The surface this nanobody covered on the universal stress protein of Archaeoglobus fulgidus was a stretch of strand and its neighboring helices, where hydrophobic side chains lay among charged ones. The structures and binding outcomes described here all came from computation, not from experiment.

Target sequence: MVIMAAVDGSEKAERVVNFAIKEAKLRGEKLVLLHCLEPVQGPKIVEEDIKDYKIQSGKEMLSRLCSKAMEEGVECEYILVEKTGNPGKCIIEVADEIKPKIIVIGVRKRSPTGKLLFGSTAQHVILHSEQPVVCVK

Starting nanobody: QVQLQESGGGLVQPGGSLRLSCIASGRTYLIQAIGWFRQVPGKERTFVSGINWLDGDTYYVNSVKGRFTISRDRAKNTVYLQMNSLKPEDTAVYYCAAGLLPNGYSYWGQGTQVTVSS

The two are predicted to dock like this:
Amino acid sequence: MVIMAAVDGSEKAERVVNFAIKEAKLRGEKLVLLHCLEPVQGPKIVEEDIKDYKIQSGKEMLSRLCSKAMEEGVECEYILVEKTGNPGKCIIEVADEIKPKIIVIGVRKRSPTGKLLFGSTAQHVILHSEQPVVCVK
Amino acid sequence: QVQLQESGGGLVQPGGSLRLSCIASGRTYLIQAIGWFRQVPGKERTFVSGINWLDGDTYYVNSVKGRFTISRDRAKNTVYLQMNSLKPEDTAVYYCAAGLLPNGYSYWGQGTQVTVSS
């Protein structure tokens, strides 16, 4: 069984990964990092160049984060997915295939209004996951 | 789910060439690697060659390096195995397989026979 952590390339990715490393270490489980690429928008003549840049950038980020897990003694692999949908659907579709023990995602509260606790990605994962979901602030 | 369909097998003489094709369908965006395995009767399947689906990095078992070339066409969801300088020991059923980490190669084609004989 594995623990899956979804990272979005934001500054929050490190907090998500740090929690997931500790959890994987405590359970003696492997860690899988998932990044779902946003679809490329723009003129078709530059689309492949932008896509290649995003793929390479995503691999570098995931490799760096997996190296961090390996330094802590946690076996780590990563998955990079090019998806033409919202990240929440991507996370669920990958979870359906690899069937992780838990899914770790990042969330934040909306600060100025204080009204919304979760963004659309987190809401989708919580509502549709067949696995326990851990939300990291 | 991912479905794989092989083609291109057949009978060739030693020194000959064949090109195998594998077309992927279904949730192909989940594929992390596609590869070829081969099996002779009474033995386990063994790795031959693989390719990273997104960036195209290639891998080969030593016995086929320099003779086999794997390539991909992402637009057609197809992987090719060009097999040159074929030897009788290359005779096997060749299987296309798709990998979803960490589960390794989880999806398999039905296989295509390659026979190298005079």
């Amino acid at each position: 069984m594995v623990i899956m952590a979804a990272v979005d390339g934001s500054e929050k990715a490190e907090r998500v990964v740090n929690f997931a490393i500790k959890e994987a270490k405590l359970r003696g489980e492997k860690l899988v990092l998932l990044h779902c690429l946003e679809p490329v928008q723009g003129p078709k003549i530059v689309e492949e160049d932008i896509k290649d840049y995003k793929i390479q950038s995503g691999k570098e980020m995931l490799s760096r984060l997996c190296s961090k897990a390996m330094e802590e003694g946690v076996e780590c692999e990563y998955i990079l997915v090019e998806k033409t949908g919202n990240p929440g659907k991507c996370i669920i579709e990958v979870a359906d295939e690899i069937k992780p023990k838990i899914i770790v995602i990042g969330v934040r509260k909306r600060s100025p209004t204080g009204k919304l606790l979760f963004g659309s990605t987190a809401q989708h994962v919580i509502l549709h996951s067949e696995q326990p979901v851990v939300c990291v602030k | 789910q991912v479905q794989l369909q092989e083609s291109g097998g057949g009978l060739v003489q030693p020194g000959g060439s064949l090109r195998l094709s594998c077309i992927a369908s279904g949730r192909t965006y989940l594929i992390q690697a596609i590869g070829w395995f081969r099996q002779v009767p009474g033995k386990e399947r063994t790795f031959v060659s693989g390719i990273n689906w997104l960036d195209g990095d290639t891998y080969y078992v030593n016995s086929v390096k320099g003779r086999f070339t794997i390539s991909r066409d992402r637009a057609k969801n197809t992987v090719y195995l060009q097999m040159n300088s074929l030897k009788p020991e290359d005779t096997a059923v060749y299987y296309c397989a798709a990998g979803l980490l960490p589960n390794g190669y989880s999806y398999w084609g039905q296989g295509t026979q390659v026979t190298v004989s005079s």

Residues are numbered sequentially along each chain, not by an antibody scheme. In the starting model, the binder's CDR1 loop lay against target Ile79, Glu93, Val94 and Glu97, CDR2 reached Ile55, Lys59 and Leu80, and CDR3 also met Glu97. Each round applied one or more substitutions to the running best and was judged against it.

## Round 1: All three loops

The binder received methionine in place of Arg27, leucine in place of Gln32, tryptophan in place of Asp55 and alanine in place of Pro102. The set was strongly disfavored by the calculation and yielded no reliable pose. Arg27 had formed a salt bridge with target Glu97, and Asp55 another with Lys59. Neutral replacements could keep neither, a plausible cost, though no single substitution could be blamed.

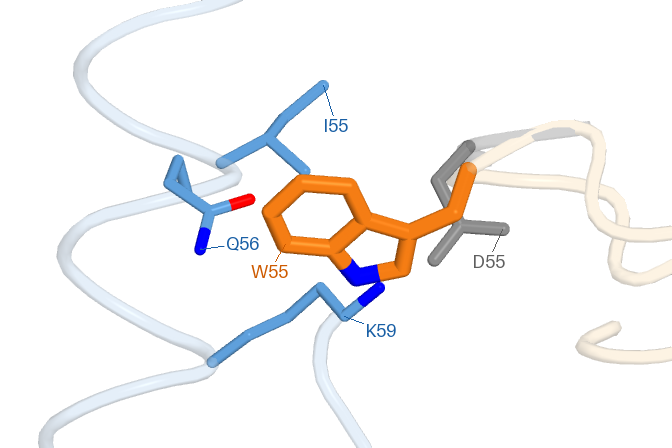
Tryptophan in place of Asp55, laid onto the earlier pose near target Ile55, Gln56 and Lys59, with the old side chain gray, the new one orange and target residues blue. The close-ups each come from a single predicted structure, whose polar contacts are dashed; the text goes by what most predictions agree on, which may be fewer bonds.

## Round 2: Position 32

Tyrosine in place of Gln32, in CDR1, was predicted to impair binding. Glutamine had rested against target Ile79, whereas the variant could not be placed with confidence. A rigid ring may have fitted poorly against the strand.

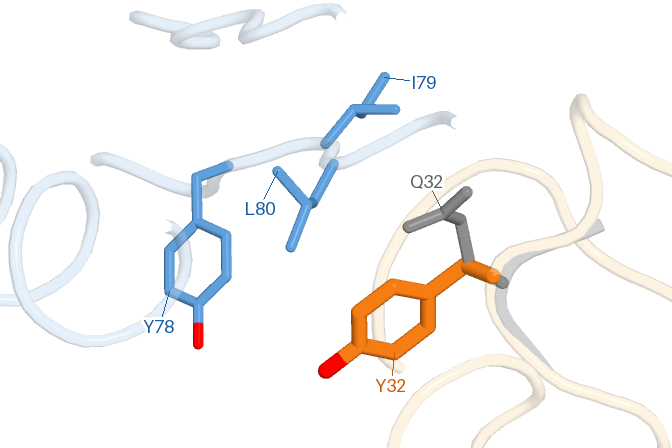
Tyrosine in place of Gln32, with target Tyr78, Ile79 and Leu80.

## Round 3: Position 101

Arginine in place of Leu101, in CDR3, left predicted binding essentially unchanged. Leucine had only grazed target Glu77, Ile79 and Ile98. Arginine formed a salt bridge with Glu77 but also approached the positive Lys30, so attraction and repulsion may have canceled. The starting design remained the running best.

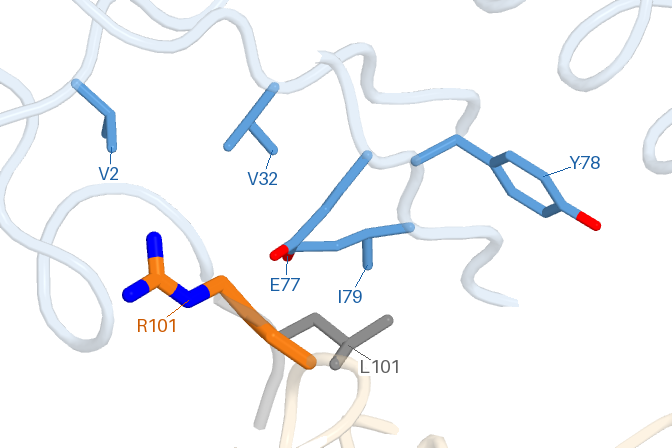
Arginine in place of Leu101, with target Val32, Glu77 and Ile79.

## Round 4: CDR2 and CDR3

Serine in place of Asp57, isoleucine in place of Leu100, arginine in place of Leu101 and glutamine in place of Gly104 together outperformed the start in silico, and became the running best.

Arg101 again paired with target Glu77 near Lys30, and now also lay against Ile98. Ile100 traded leucine's packing on Glu97 for light contact with Ile79, Glu97 and Ile98. Positions 57 and 104 made no lasting target contact before or after. Since arginine alone had been neutral, the gain seemed to require at least one of its companions.

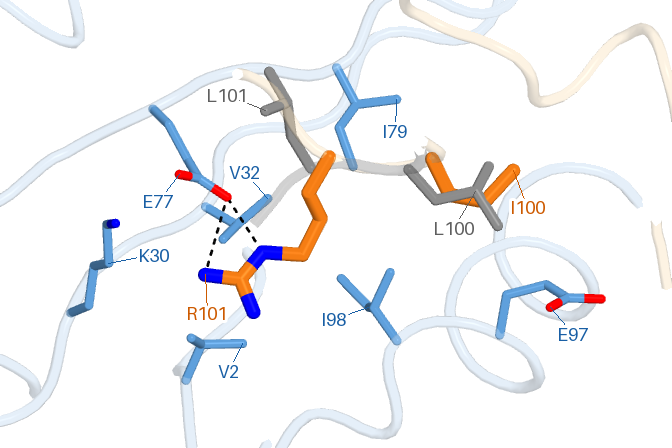
Arginine in place of Leu101 and isoleucine in place of Leu100, with target Lys30, Glu77, Glu97 and Ile98.

## Round 5: Positions 30 and 107

Histidine in place of Leu30 and glycine in place of Tyr107 were predicted to destabilize the complex severely, and no dependable pose emerged. Leu30 had nestled against target Val81, Val94 and Glu97, a largely hydrophobic spot that probably suited a polar ring less well. Glycine also removed the side chain that had hydrogen-bonded to Glu97. Either loss could have mattered.

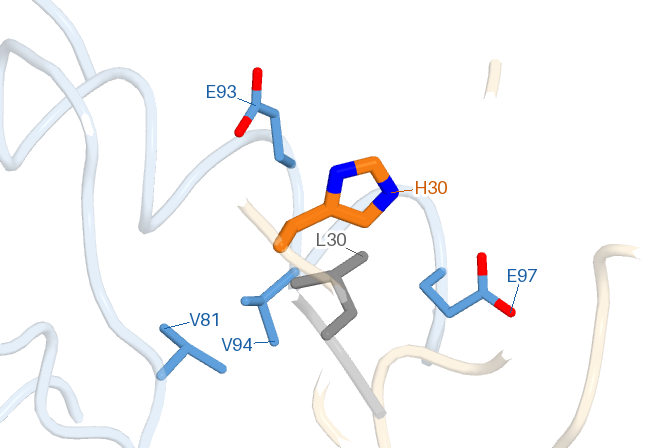
Histidine in place of Leu30, with target Val81, Glu93, Val94 and Glu97.

## Round 6: Position 32

With phenylalanine in place of Gln32, the binder underperformed badly in silico and had no trustworthy pose. In the running best, glutamine both touched target Ile79 and hydrogen-bonded to the backbone of Leu80. Phenylalanine could not supply that bond, and its failure alongside tyrosine's suggested that this site was unsuited to aromatic rings.

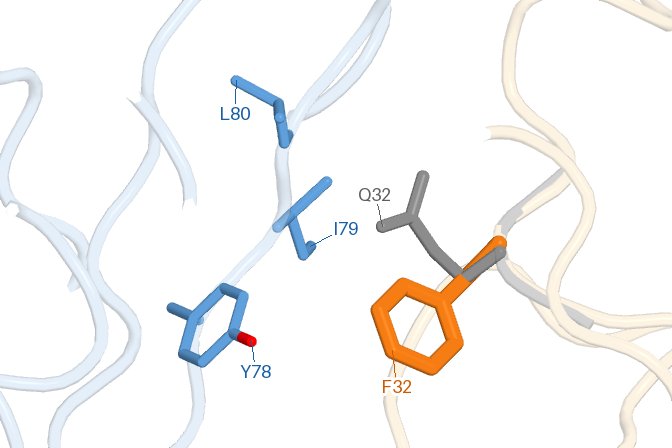
Phenylalanine in place of Gln32, with target Tyr78, Ile79 and Leu80.

## Round 7: Position 29

Histidine in place of Tyr29, in CDR1, was predicted to improve binding and was carried forward. The smaller ring kept a hydrogen bond to target Glu93 but packed against Thr84 instead of Glu93. Nearby, binder Arg27 gained packing on Glu97, and Leu30 on Glu93, suggesting that the loop had settled closer to the helix.

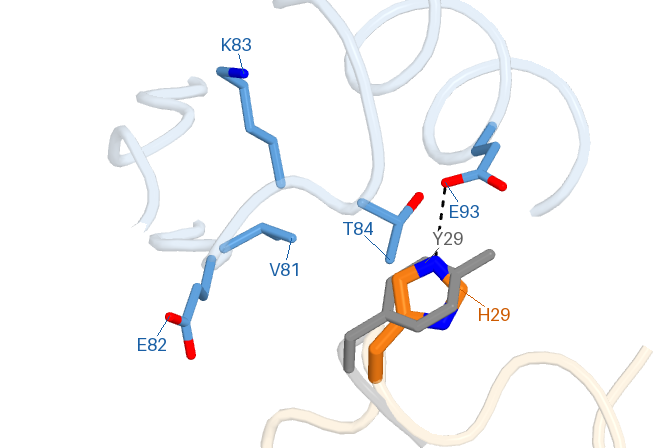
Histidine in place of Tyr29, with target Lys83, Thr84 and Glu93.

## Round 8: All three loops

This round combined phenylalanine in place of Arg27, tryptophan in place of Leu54, proline in place of Ile100 and glutamate in place of Pro102. The calculation disfavored the result heavily.

The binder adopted a different pose. Position 54 left target Ile55 and Leu80 for the patch around Ile79, Val81, Val94 and Ile98, and Glu102 paired with Lys59, whereas proline had touched Glu77. Position 27 lost its salt bridges to Asp96 and Glu97, and position 100 its packing on Glu97 and Ile98. The new contacts apparently did not repay those lost.

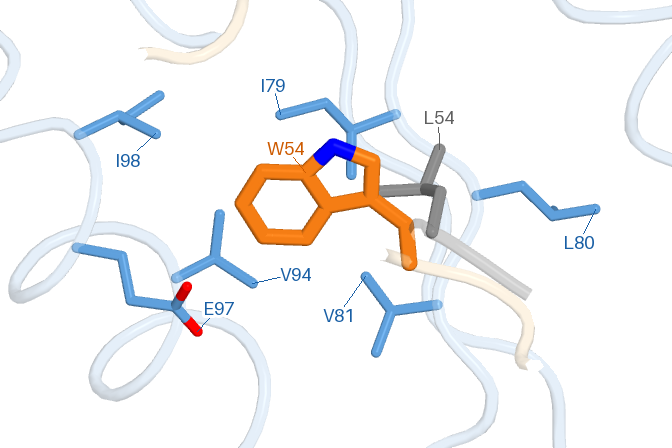
Tryptophan in place of Leu54, with the old binder laid onto the new pose beside target Ile79, Val81, Val94 and Ile98.

## Round 9: All three loops

Phenylalanine in place of His29, asparagine in place of Leu54, valine in place of Arg101 and phenylalanine in place of Pro102 were predicted to impair binding greatly. No credible pose remained. The new side chains could not reproduce His29's hydrogen bond to target Glu93 or Arg101's salt bridge to Glu77, and asparagine was a polar substitute for a leucine packed on Ile55 and Leu80. Their separate costs were unresolved.

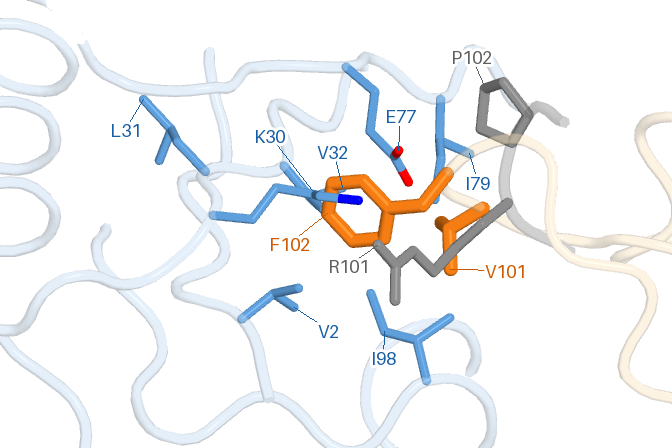
Phenylalanine in place of Pro102 and valine in place of Arg101, laid onto the earlier pose near target Lys30, Glu77 and Ile98.

## Round 10: Position 32

Methionine in place of Gln32 underperformed in silico. It merely brushed target Tyr78, giving up the packing on Ile79 and the hydrogen bond to the Leu80 backbone, although binder Arg74 gained a salt bridge to Glu82. Because even a flexible side chain of similar size fell short, glutamine's amide probably mattered as well as its shape.

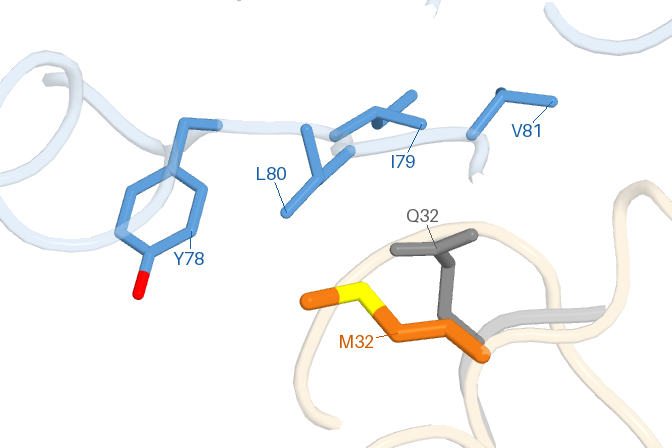
Methionine in place of Gln32, with target Tyr78, Ile79 and Leu80.

## Round 11: Positions 52 and 103

Serine in place of Asn52 and serine in place of Asn103 were predicted to stabilize the complex, giving a new running best. Neither asparagine had held a steady target contact, nor did Ser52. Ser103, however, hydrogen-bonded to target Lys30 and Glu77, and its backbone also bonded to Glu77. Elsewhere, binder Leu54 and Arg74 both gained contact with Glu82. A small hydroxyl able to donate and accept hydrogen bonds was the likelier contributor, but it was not tested alone.

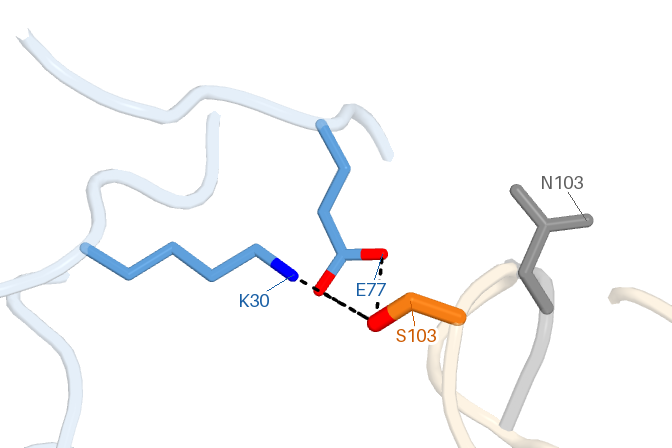
Serine in place of Asn103, with target Lys30 and Glu77.

## Round 12: Positions 100 and 101

Leucine in place of Ile100 and leucine in place of Arg101, both returns to the starting residue, were disfavored by the calculation. Leu101 packed broadly on target Val32, Glu77, Ile79 and Ile98 but lacked the salt bridge, while position 100 kept Glu97 and lost Ile98. Wider hydrophobic contact at 101 was therefore not enough to sustain the pair.

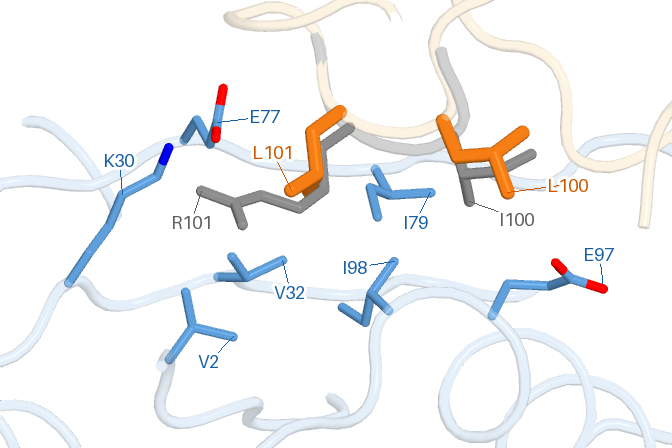
Leucine in place of both Arg101 and Ile100, with target Val32, Glu77, Ile79, Glu97 and Ile98.

## Round 13: CDR1 and CDR3

The binder took tyrosine in place of His29, arginine in place of Gly99, phenylalanine in place of Pro102 and glycine in place of Ser103. It underperformed by a wide margin in silico, with no secure pose. Beyond undoing round 7, the set removed the serine hydroxyl that had bonded to target Lys30 and Glu77, and the proline packed on Glu77 and Tyr78. Gly99 had made no steady target contact, though arginine there might have crowded the loop.

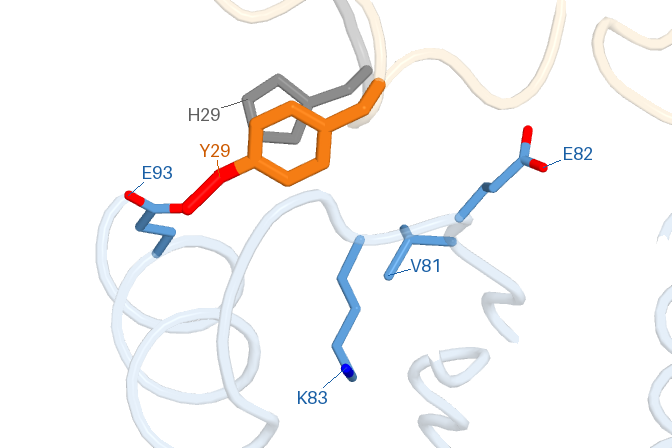
Tyrosine in place of His29, with target Val81, Lys83 and Glu93.

## Round 14: Positions 27 and 55

Glycine in place of Arg27 and asparagine in place of Asp55 were predicted to destabilize the complex markedly, leaving the pose uncertain. Arg27 had paired with target Asp96 and Glu97, and Asp55 with Lys59. Asparagine kept aspartate's shape without its charge, so the loss of salt bridges in both loops was a reasonable explanation.

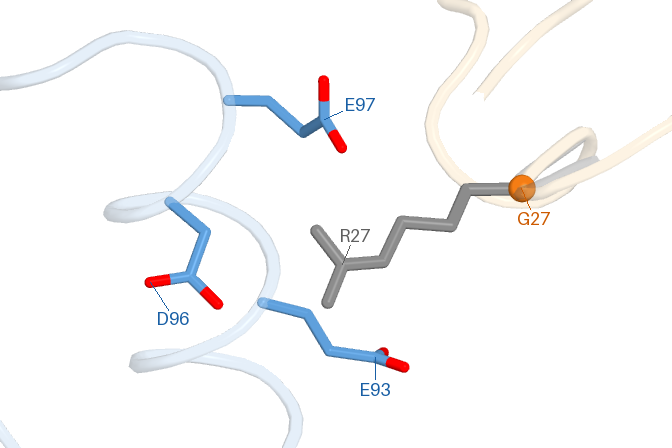
Glycine in place of Arg27, laid onto the earlier pose near target Glu93, Asp96 and Glu97.

## Round 15: All three loops

Isoleucine in place of Arg27, arginine in place of Asp55, phenylalanine in place of Pro102 and threonine in place of Ser103 were strongly disfavored by the calculation. Again no convincing pose was found. The same salt bridges were forfeited, and both CDR3 substitutions added bulk where the loop had met target Glu77, so the cause could not be narrowed down.

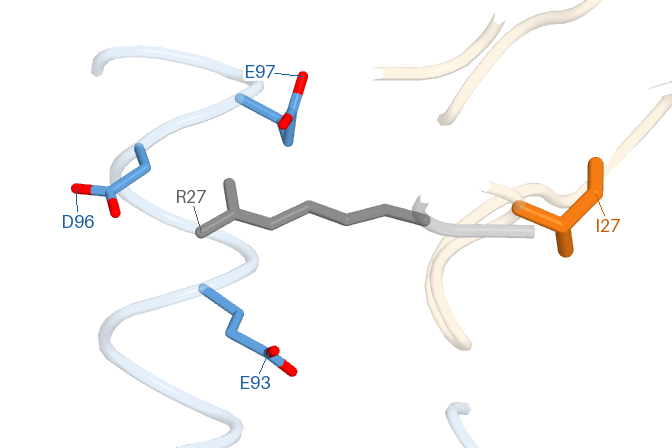
Isoleucine in place of Arg27, laid onto the earlier pose near target Glu93, Asp96 and Glu97.

## Round 16: Position 55

On its own, arginine in place of Asp55 was predicted to impair binding sharply. The salt bridge to target Lys59 gave way to a glancing contact, as might be expected between two positive side chains. This isolated substitution supported a need for negative charge here, consistent with the tryptophan and asparagine variants.

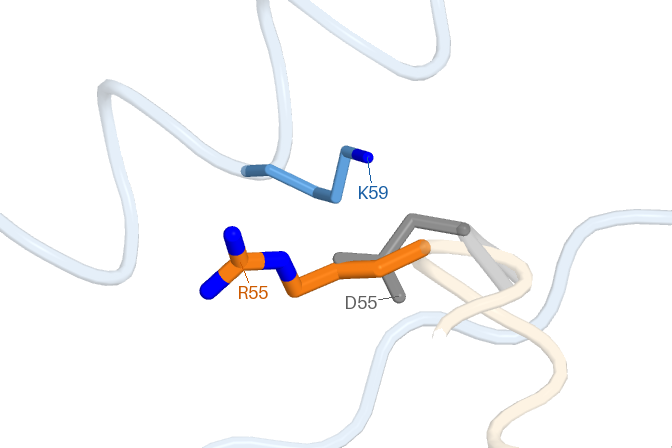
Arginine in place of Asp55, with target Lys59.

## Round 17: Position 33

Valine in place of Ala33, in CDR1, was favored by the calculation and kept. Neither residue made steady contact with the target, so the contacts did not explain the gain. The larger side chain may have supported the loop from within.

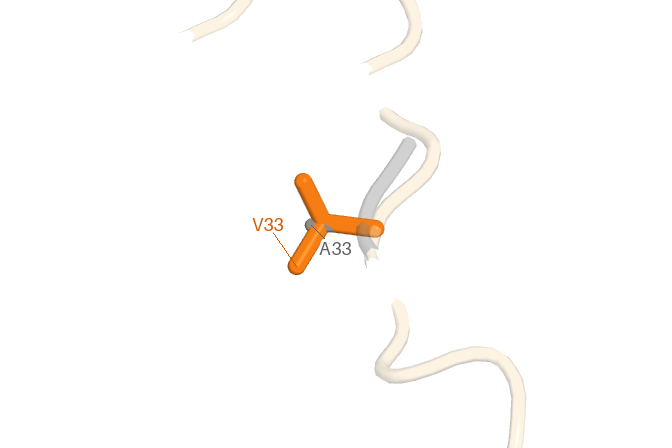
Valine in place of Ala33, with no target residue close enough to be drawn.

## What the predictions favored

The overall best design came from round 17 and retained the substitutions of rounds 4, 7 and 11. It far outperformed the start in silico, and its interface was modeled with confidence.

Final nanobody: QVQLQESGGGLVQPGGSLRLSCIASGRTHLIQVIGWFRQVPGKERTFVSGISWLDGSTYYVNSVKGRFTISRDRAKNTVYLQMNSLKPEDTAVYYCAAGIRPSQYSYWGQGTQVTVSS

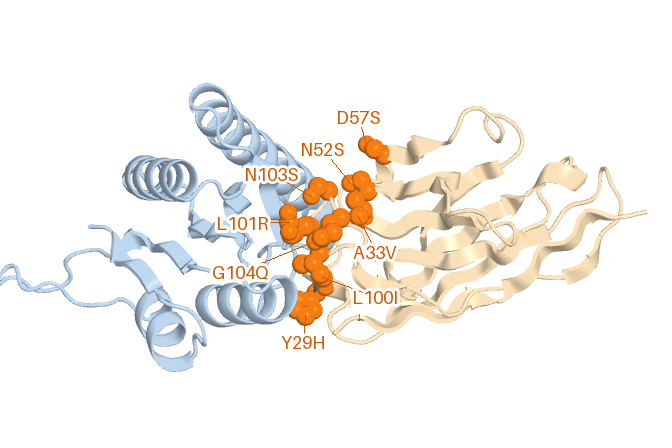
The whole final complex, with the target pale blue, the binder pale orange and side chains that differ from the start as orange spheres.

The predictions favored complementary charges around a hydrophobic center. The clearest preferences, from single substitutions, were for binder Asp55 opposite target Lys59, the amide of Gln32 against Ile79 and the Leu80 backbone, and histidine over tyrosine at 29, beside Glu93. Valine at 33 also helped, without steady target contact.

Combined substitutions gave less direct support for a positive Arg27 at target Asp96 and Glu97, a hydrogen-bonding Tyr107 at Glu97, and aliphatic binder residues on the hydrophobic surface: Leu30 on Val81 and Val94, Leu54 on Ile55 and Leu80, and Ile100 on Ile98. Around target Glu77, the favored binder offered a salt bridge from Arg101, compact packing from Pro102 and hydrogen bonds from Ser103.

The calculations argued against aromatic rings or methionine at binder position 32, a positive charge facing target Lys59, and sets of substitutions that exchanged established salt bridges for hydrophobic bulk.